A binder at this site on bacterial ribosomal protein uS8 faces a problem of mixed charge. Two adjacent glutamates lie where a helix runs into a loop, flanked by basic side chains and methionines. Covering such groups strips away their water, a cost that new polar interactions must repay. The binder is a nanobody, and both chains are numbered sequentially as shown, without antibody-specific numbering. Every structure and binding outcome here is a prediction, with no measurement behind it.

Target sequence: MNDRISDLLARLQNGIIARKETINVPVTKGNKGVLDILKREEMINGYENDPEDVTMFRVTYMYTDGEPEVSKFVRISKPGLRKYVTAKDIKPVMNGRGISIISTSQGLMSGAVAKSKKLGGELICEIW

Starting nanobody: EVQLVESGGGVVQPGRSLRLSCAASGFTFGDATMHWVRQAPGKGLEWIGNITPSSRTRYNPSLKSLVTISRDDSTNTLYLQMNSLRAEDTAIYYCARGDDDGPPGSLDFAYWGKGTLVTVSS

Predicted structure:
Amino acid sequence: MNDRISDLLARLQNGIIARKETINVPVTKGNKGVLDILKREEMINGYENDPEDVTMFRVTYMYTDGEPEVSKFVRISKPGLRKYVTAKDIKPVMNGRGISIISTSQGLMSGAVAKSKKLGGELICEIW
Amino acid sequence: EVQLVESGGGVVQPGRSLRLSCAASGFTFGDATMHWVRQAPGKGLEWIGNITPSSRTRYNPSLKSLVTISRDDSTNTLYLQMNSLRAEDTAIYYCARGDDDGPPGSLDFAYWGKGTLVTVSS
């Protein structure tokens, strides 16, 4: 992963800080992969192609009782300092309340899913 | 062919606990968010809760203290633990898999089990 993932995480973080209902993020394969995981984990309400801008996704946050389901998006592996984990060494994030995202030979997946498939890879980010 | 088979239902006394199972096949269980839903006699469907691929859970607020959902991806099995059962918990209990995660509380699931009957009676 490269600067595009850092841009995604920053946009997502800024939108939560501002308490926005939706934000726009660029359409890329990597961003789609992250958003798919977040949707499956019910950390976002969903995303769609922005009807007014085909180069953007419109992401809808998930709030429960006025509080965001996700409060933090932390990049771990960076172009200047890559971080890798084995399946065995994948650890829970926030005692299981959060997730990690691993880039594996089979694509992006949450740390828990990667561990259950006995796949290691690059530790991209942690989200809680 | 997606199959979901609930088991563990039966007659139990009030105040007792019961664990239901849902055996899943025909899809990659570890990639799916799984749900429990119940239907009391003469009532509509009531969402109980769900569990994500990372084992994160969400519960119907009215049932939150009474139920626990878990999964075992090595055996493709979904579980519902129910405690301190009351007569009002008498219902058919279903497991379900959604193809698309809609808003919380959506009951528009693509795949349902046949259900297992739980009767809470003295």

In the starting model, CDR2 residues Thr52, Ser54 and Arg56 surround target Glu41, while Asn50 and Arg58 engage target Glu42. CDR1 reaches target Arg40 and Lys117, and Pro104 of CDR3 rests on target Met62. Each step changes the parent, meaning the best design so far, and changed residues always belong to the nanobody.

Step 1 makes P53R/S54H/R58N in CDR2. Pro53 grazes target Arg40, Glu41, Ala112 and Val113; Ser54 hydrogen-bonds to target Glu41 and Ser110; and Arg58 pairs with target Glu42 and Glu69 and bonds to Thr64. The set is predicted to be strongly deleterious. No reliable pose emerges, but removing polar partners from both central glutamates is a plausible cause.

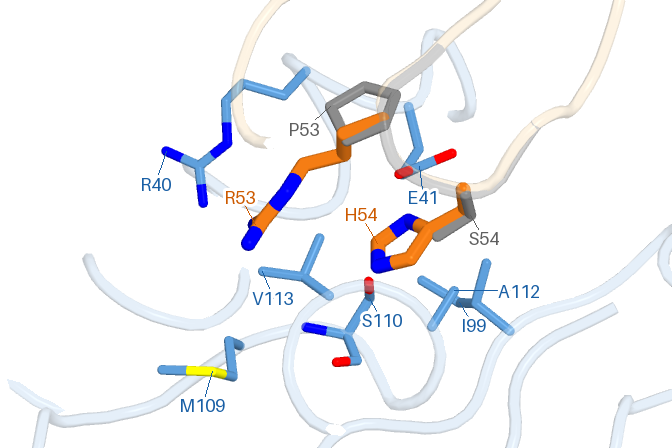
S54H and P53R overlaid on the parent's pose near target Arg40, Glu41 and Ser110, with old side chains gray, new ones orange and target residues blue. The close-ups each come from a single predicted structure, whose polar contacts are dashed; only those that persist from model to model count as bonds in the text.

Step 2 tries S54T/R56Y/D101T. Beside Ser54 and its hydrogen bonds, Arg56 forms salt bridges with target Glu41 and Glu69, bonds to the backbone of Glu41 and Arg97, and lies against Met43. Asp101 in CDR3 brushes target Lys39. Predicted affinity decreases sharply, and the nanobody cannot be placed with confidence. Tyrosine lacks the charge and multiple donors of arginine, which may leave the target's carboxylates unsatisfied.

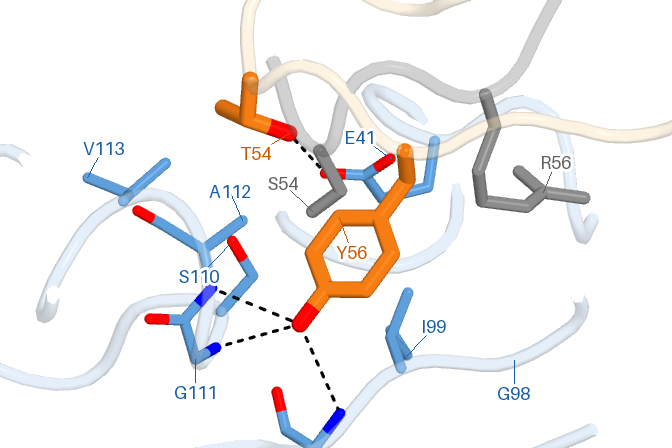
R56Y and S54T beside target Glu41, Gly98 and Ser110.

Step 3, T52S/R56K/D101N, revisits Arg56 and Asp101 and adds Thr52, which both hydrogen-bonds to and leans on target Glu41. The result is a large predicted loss, with no dependable pose. Lysine keeps the positive charge, so the shape of the guanidinium group or the threonine methyl may matter, although the three changes cannot be separated.

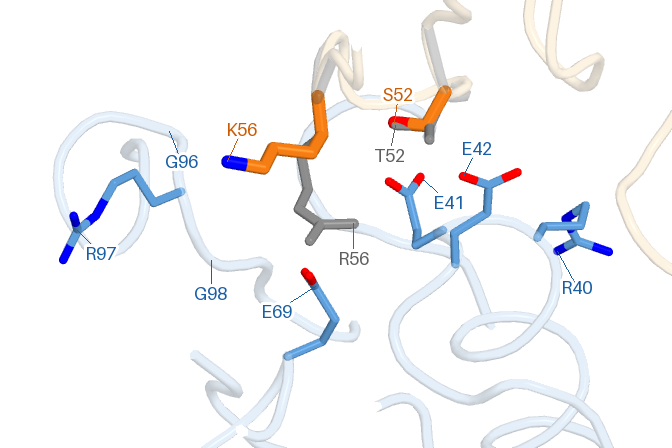
R56K and T52S overlaid on the parent's pose near target Glu41, Glu69 and Arg97.

Step 4 introduces H35N/T52W/S54F. His35 in CDR1 lightly contacts target Glu42, while Thr52 and Ser54 offer hydroxyls to target Glu41. The changes are predicted to impair binding. The nanobody adopts another pose, with Trp52 against target Arg40, Ala112 and Val113, and Phe54 against target Ile90, Lys91, Pro92, Ala112 and Lys115. The rings probably do not fit around Glu41, and their new packing seems not to replace the lost hydrogen bonds.

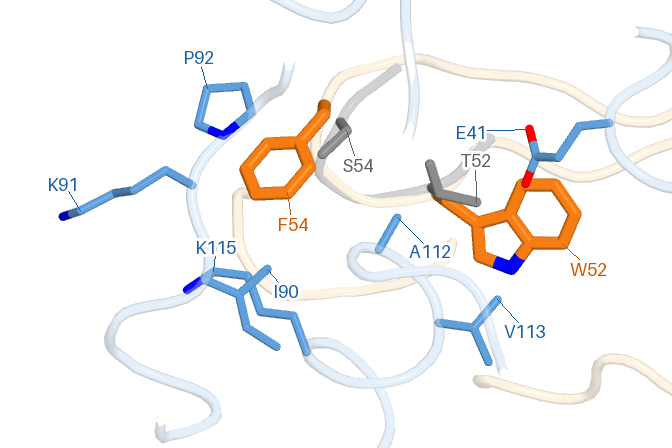
S54F and T52W near target Ile90, Pro92 and Ala112, with the parent overlaid on the variant's pose.

Step 5 makes D31F/P53I/D101Y. Asp31 in CDR1 forms a salt bridge with target Lys117, whereas Pro53 and Asp101 make only glancing contacts. By the model, the variant is much less likely to bind. Its placement is uncertain, so crowding by three larger side chains is only a conjecture.

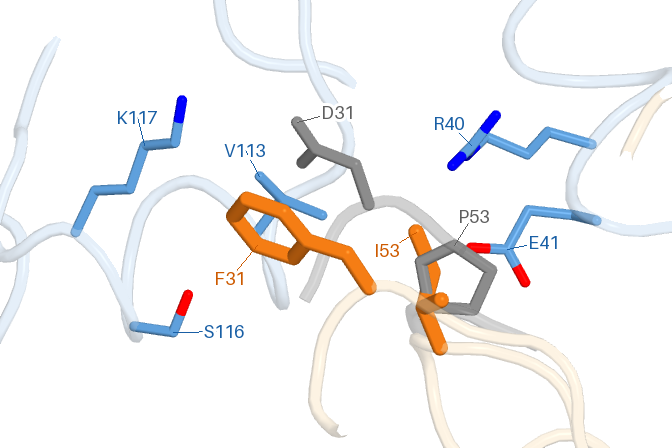
D31F and P53I beside target Arg40, Val113 and Lys117.

Step 6, D31F/T52S/S54G, replaces the same salt-bridging aspartate and two partners of target Glu41. It is predicted to impair binding severely, and no trustworthy pose results. Glycine removes a hydroxyl and adds flexibility, which could loosen CDR2, though Phe31 may also contribute.

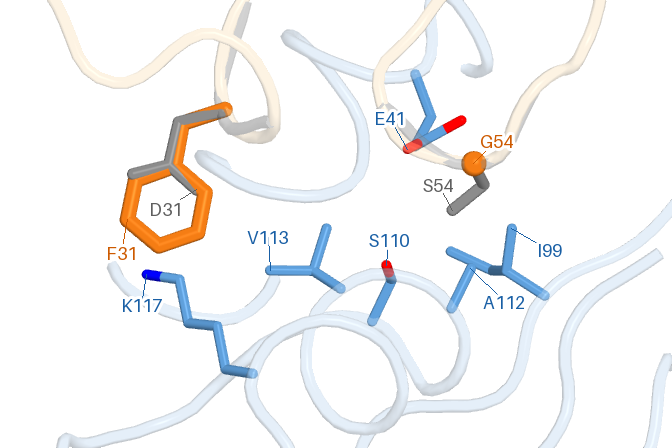
S54G and D31F overlaid on the parent's pose near target Glu41, Ser110 and Lys117.

Step 7 tries T52H/P53N/P103H. Thr52 bonds to target Glu41, Pro53 sits loosely nearby, and Pro103 in CDR3 skims target Asn45. Predicted affinity decreases. In an altered pose, His52 meets target Thr64 and bonds to Glu69, Asn53 engages target Asp65, and His103 just reaches target Arg97. As in step 4, a ring at position 52 may be too large for the original arrangement.

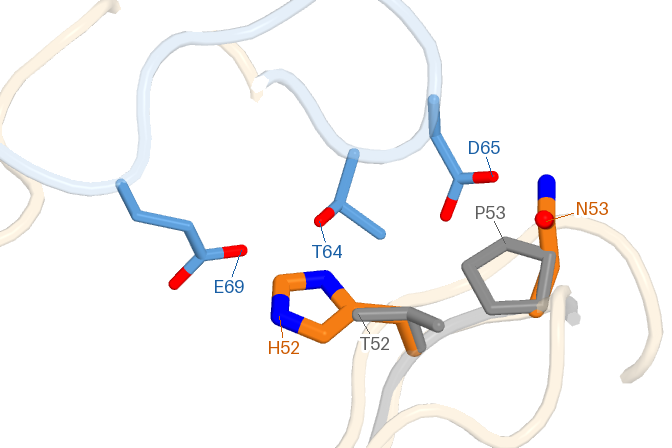
T52H and P53N near target Thr64, Asp65 and Glu69, with the parent overlaid on the variant's pose.

Step 8 applies T33S/L107Q, still to the starting design. Thr33 in CDR1 hydrogen-bonds to the backbone of target Arg40, and Leu107 in CDR3 has no persistent contact. The pair is predicted to be beneficial and is carried forward. Ser33 keeps the bond and settles against target Glu42, to which His35 now hydrogen-bonds. Asp31 trades its salt bridge for packing on target Arg40. Removing a methyl may let CDR1 fit more closely, but a contribution from Gln107 is not excluded.

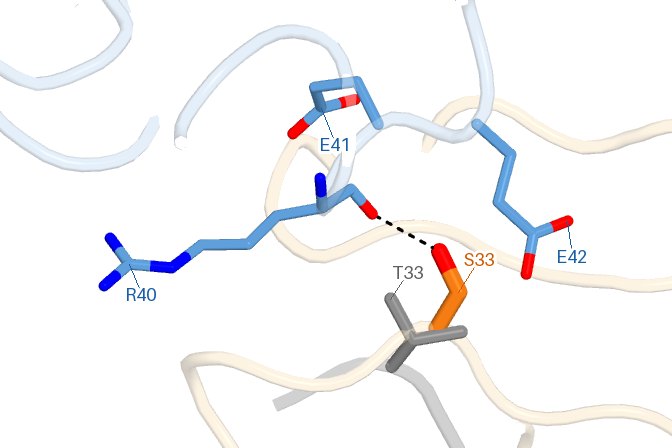
T33S beside target Arg40, Glu41 and Glu42.

Step 9 makes T52S/R56Y/G105E. Thr52 and Arg56 still hold target Glu41, and Gly105 in CDR3 grazes target Asn45. A large predicted loss follows, without a credible pose. All three variants lacking Arg56 behave this way, suggesting that its network is hard to replace, although it is never changed alone.

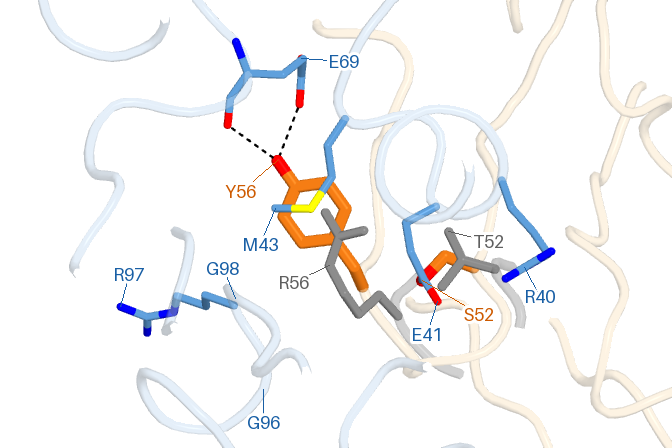
R56Y and T52S beside target Glu41, Met43 and Arg97.

Step 10 introduces D31F/P53L/G105T. In this parent, Asp31 and Pro53 both rest on target Arg40, with Gly105 near target Asn45. The combination is predicted to be highly deleterious, and its contacts cannot be assigned reliably. Proline restrains a backbone and glycine permits unusual turns, so replacing both may distort two loops.

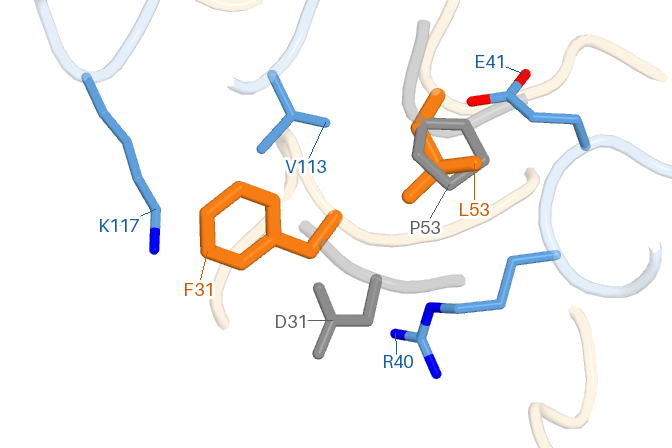
P53L and D31F beside target Arg40, Glu41 and Lys117.

Step 11 tries D31E/S33V/D100P. Asp31 lies on target Arg40, Ser33 bonds to that residue's backbone and touches Glu42, and Asp100 in CDR3 has no stable partner. The set is predicted to be neutral, and the parent stays. Glu31 pairs with target Lys117, Pro100 brushes target Lys39, and Pro104 gains packing on target Glu42 and Asn45. Valine has no hydroxyl to bond with, and the His35 hydrogen bond also disappears, so gains and losses may cancel.

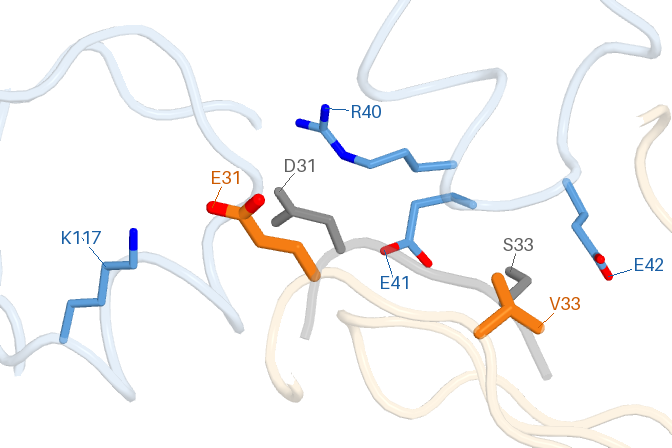
S33V and D31E beside target Arg40, Glu42 and Lys117.

Step 12, G30F/G98R/D101A, changes one CDR1 and two CDR3 residues, none in steady contact with the target. Predicted affinity increases, and this variant becomes the parent. Phe30 lies against target Lys117, Arg98 forms a salt bridge with target Glu42, and Ala101 stays unengaged. Pro53 also gains packing on target Glu41, and the Gly105 backbone bonds to target Asn45. A countercharge for Glu42 is an attractive explanation, but no variant isolates it.

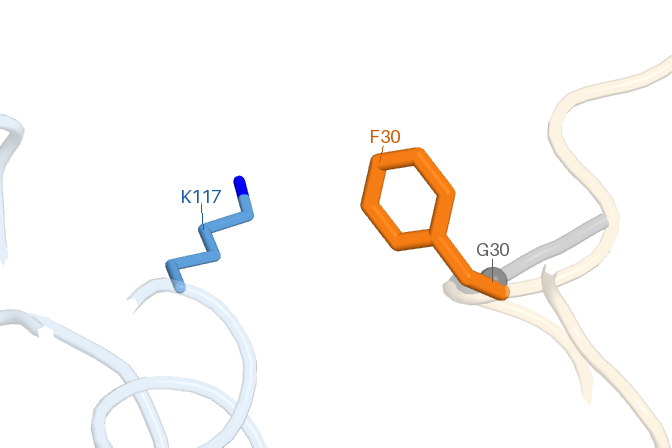
G30F beside target Lys117.

Step 13 makes D31E/S55G/D100P. Asp31 rests on target Arg40, Ser55 in CDR2 has no lasting contact, and Asp100 now grazes target Lys39. Predicted affinity is essentially unchanged, so the parent is retained. Pro100 makes a backbone hydrogen bond to Lys39, but Glu31 only skims Arg40. The bonds from Ser54 to target Ser110 and from Gly105 to target Asn45 are lost, perhaps offsetting the new one.

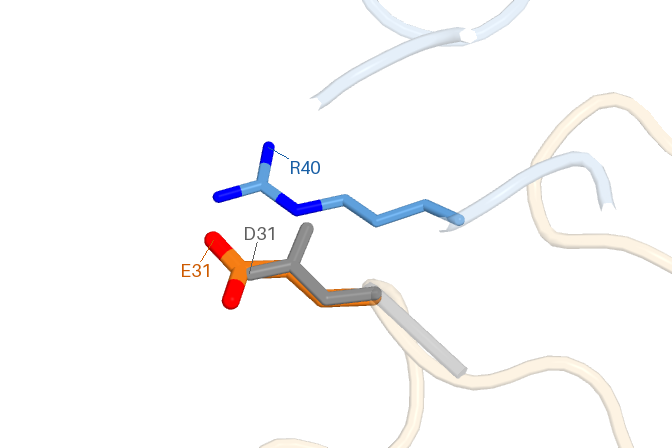
D31E beside target Arg40.

Step 14 introduces D31E/D100P/G102A, changing the same two aspartates near target Arg40 and Lys39 along with a CDR3 glycine that has no steady contact. It is predicted to improve binding, and all three changes are kept. Glu31 lies on Arg40, Pro100 brushes Lys39, and Ala102 remains unengaged. Elsewhere, the Ser106 backbone bonds to target Asn45, Gln107 meets target Met62 and Arg58 packs against target Thr64, while Phe30 loses its packing on target Lys117. Proline and alanine may together stiffen CDR3 in a useful shape, since D31E/D100P gives no net gain with its earlier companions.

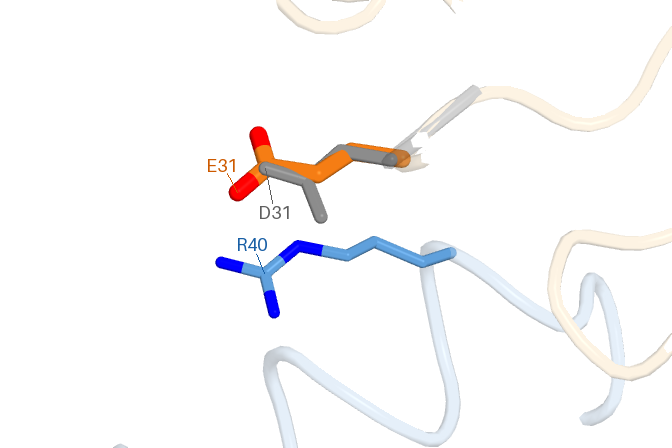
D31E shown with target Arg40.

Step 15 tries H35N/G105T/Q107L. His35 hydrogen-bonds to target Glu42, the Gly105 backbone bonds to target Asn45, and Gln107 rests on target Met62. The variant is far less likely to bind, by the model, and is dropped. Thr105 bonds to Asn45 and touches Met62, but Asn35 and Leu107 make no stable contact, and Pro104 loses its packing on target Gly46 and Tyr47. New contacts, including a salt bridge from Arg58 to target Glu42, do not compensate. Asparagine is probably too short at position 35, and the branched threonine may displace the CDR3 tip.

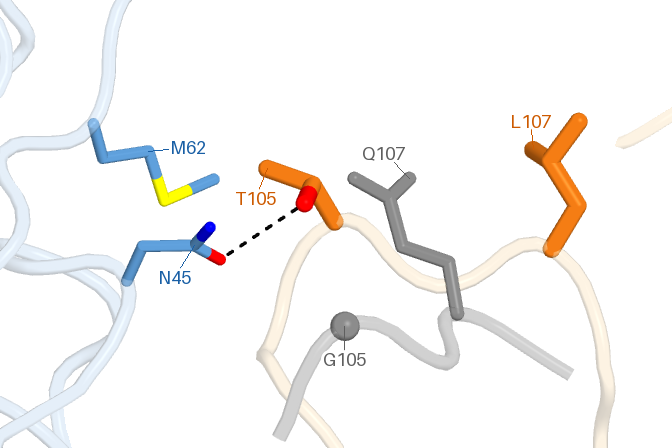
G105T and Q107L near target Asn45 and Met62, with the parent overlaid on the variant's pose.

The best design comes from step 14 and carries G30F/D31E/T33S/G98R/D100P/D101A/G102A/L107Q. It represents a large predicted gain over the start, and its interface is modelled with confidence.

Final nanobody: EVQLVESGGGVVQPGRSLRLSCAASGFTFFEASMHWVRQAPGKGLEWIGNITPSSRTRYNPSLKSLVTISRDDSTNTLYLQMNSLRAEDTAIYYCARRDPAAPPGSQDFAYWGKGTLVTVSS

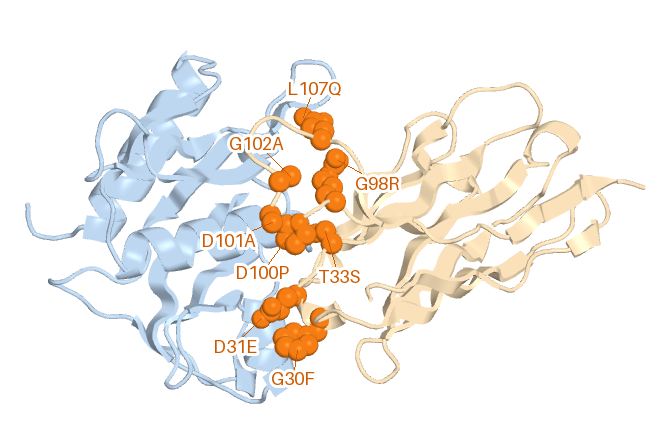
The whole final complex, with the target pale blue, the nanobody pale orange and side chains that differ from the start as orange spheres.

The predictions favor a binder that surrounds both central glutamates with hydrogen-bond donors and gives each an arginine. Target Glu41 is served by the small hydroxyl residues Thr52 and Ser54 and by Arg56, with Pro53 packed alongside. Target Glu42 is served by His35, Asn50 and Arg98, next to a compact Ser33 that bonds to the backbone of target Arg40. Around this core, Arg58 pairs with target Glu69 and an acidic residue at position 31 lies on target Arg40. In CDR3, the favored arrangement sets Pro104 on the target strand from Gly46 to Glu48, the Gly105 and Ser106 backbones at target Asn45, and Gln107 on target Met62.

With the caveat that changes always come in groups, the predictions disfavor replacing Thr52, Pro53, Ser54 or Arg56, even conservatively, as well as phenylalanine at position 31, asparagine at 35 and larger residues at 105. The predicted gains come from leaving CDR2 intact and adjusting CDR1 and CDR3, mostly at positions that initially make little contact.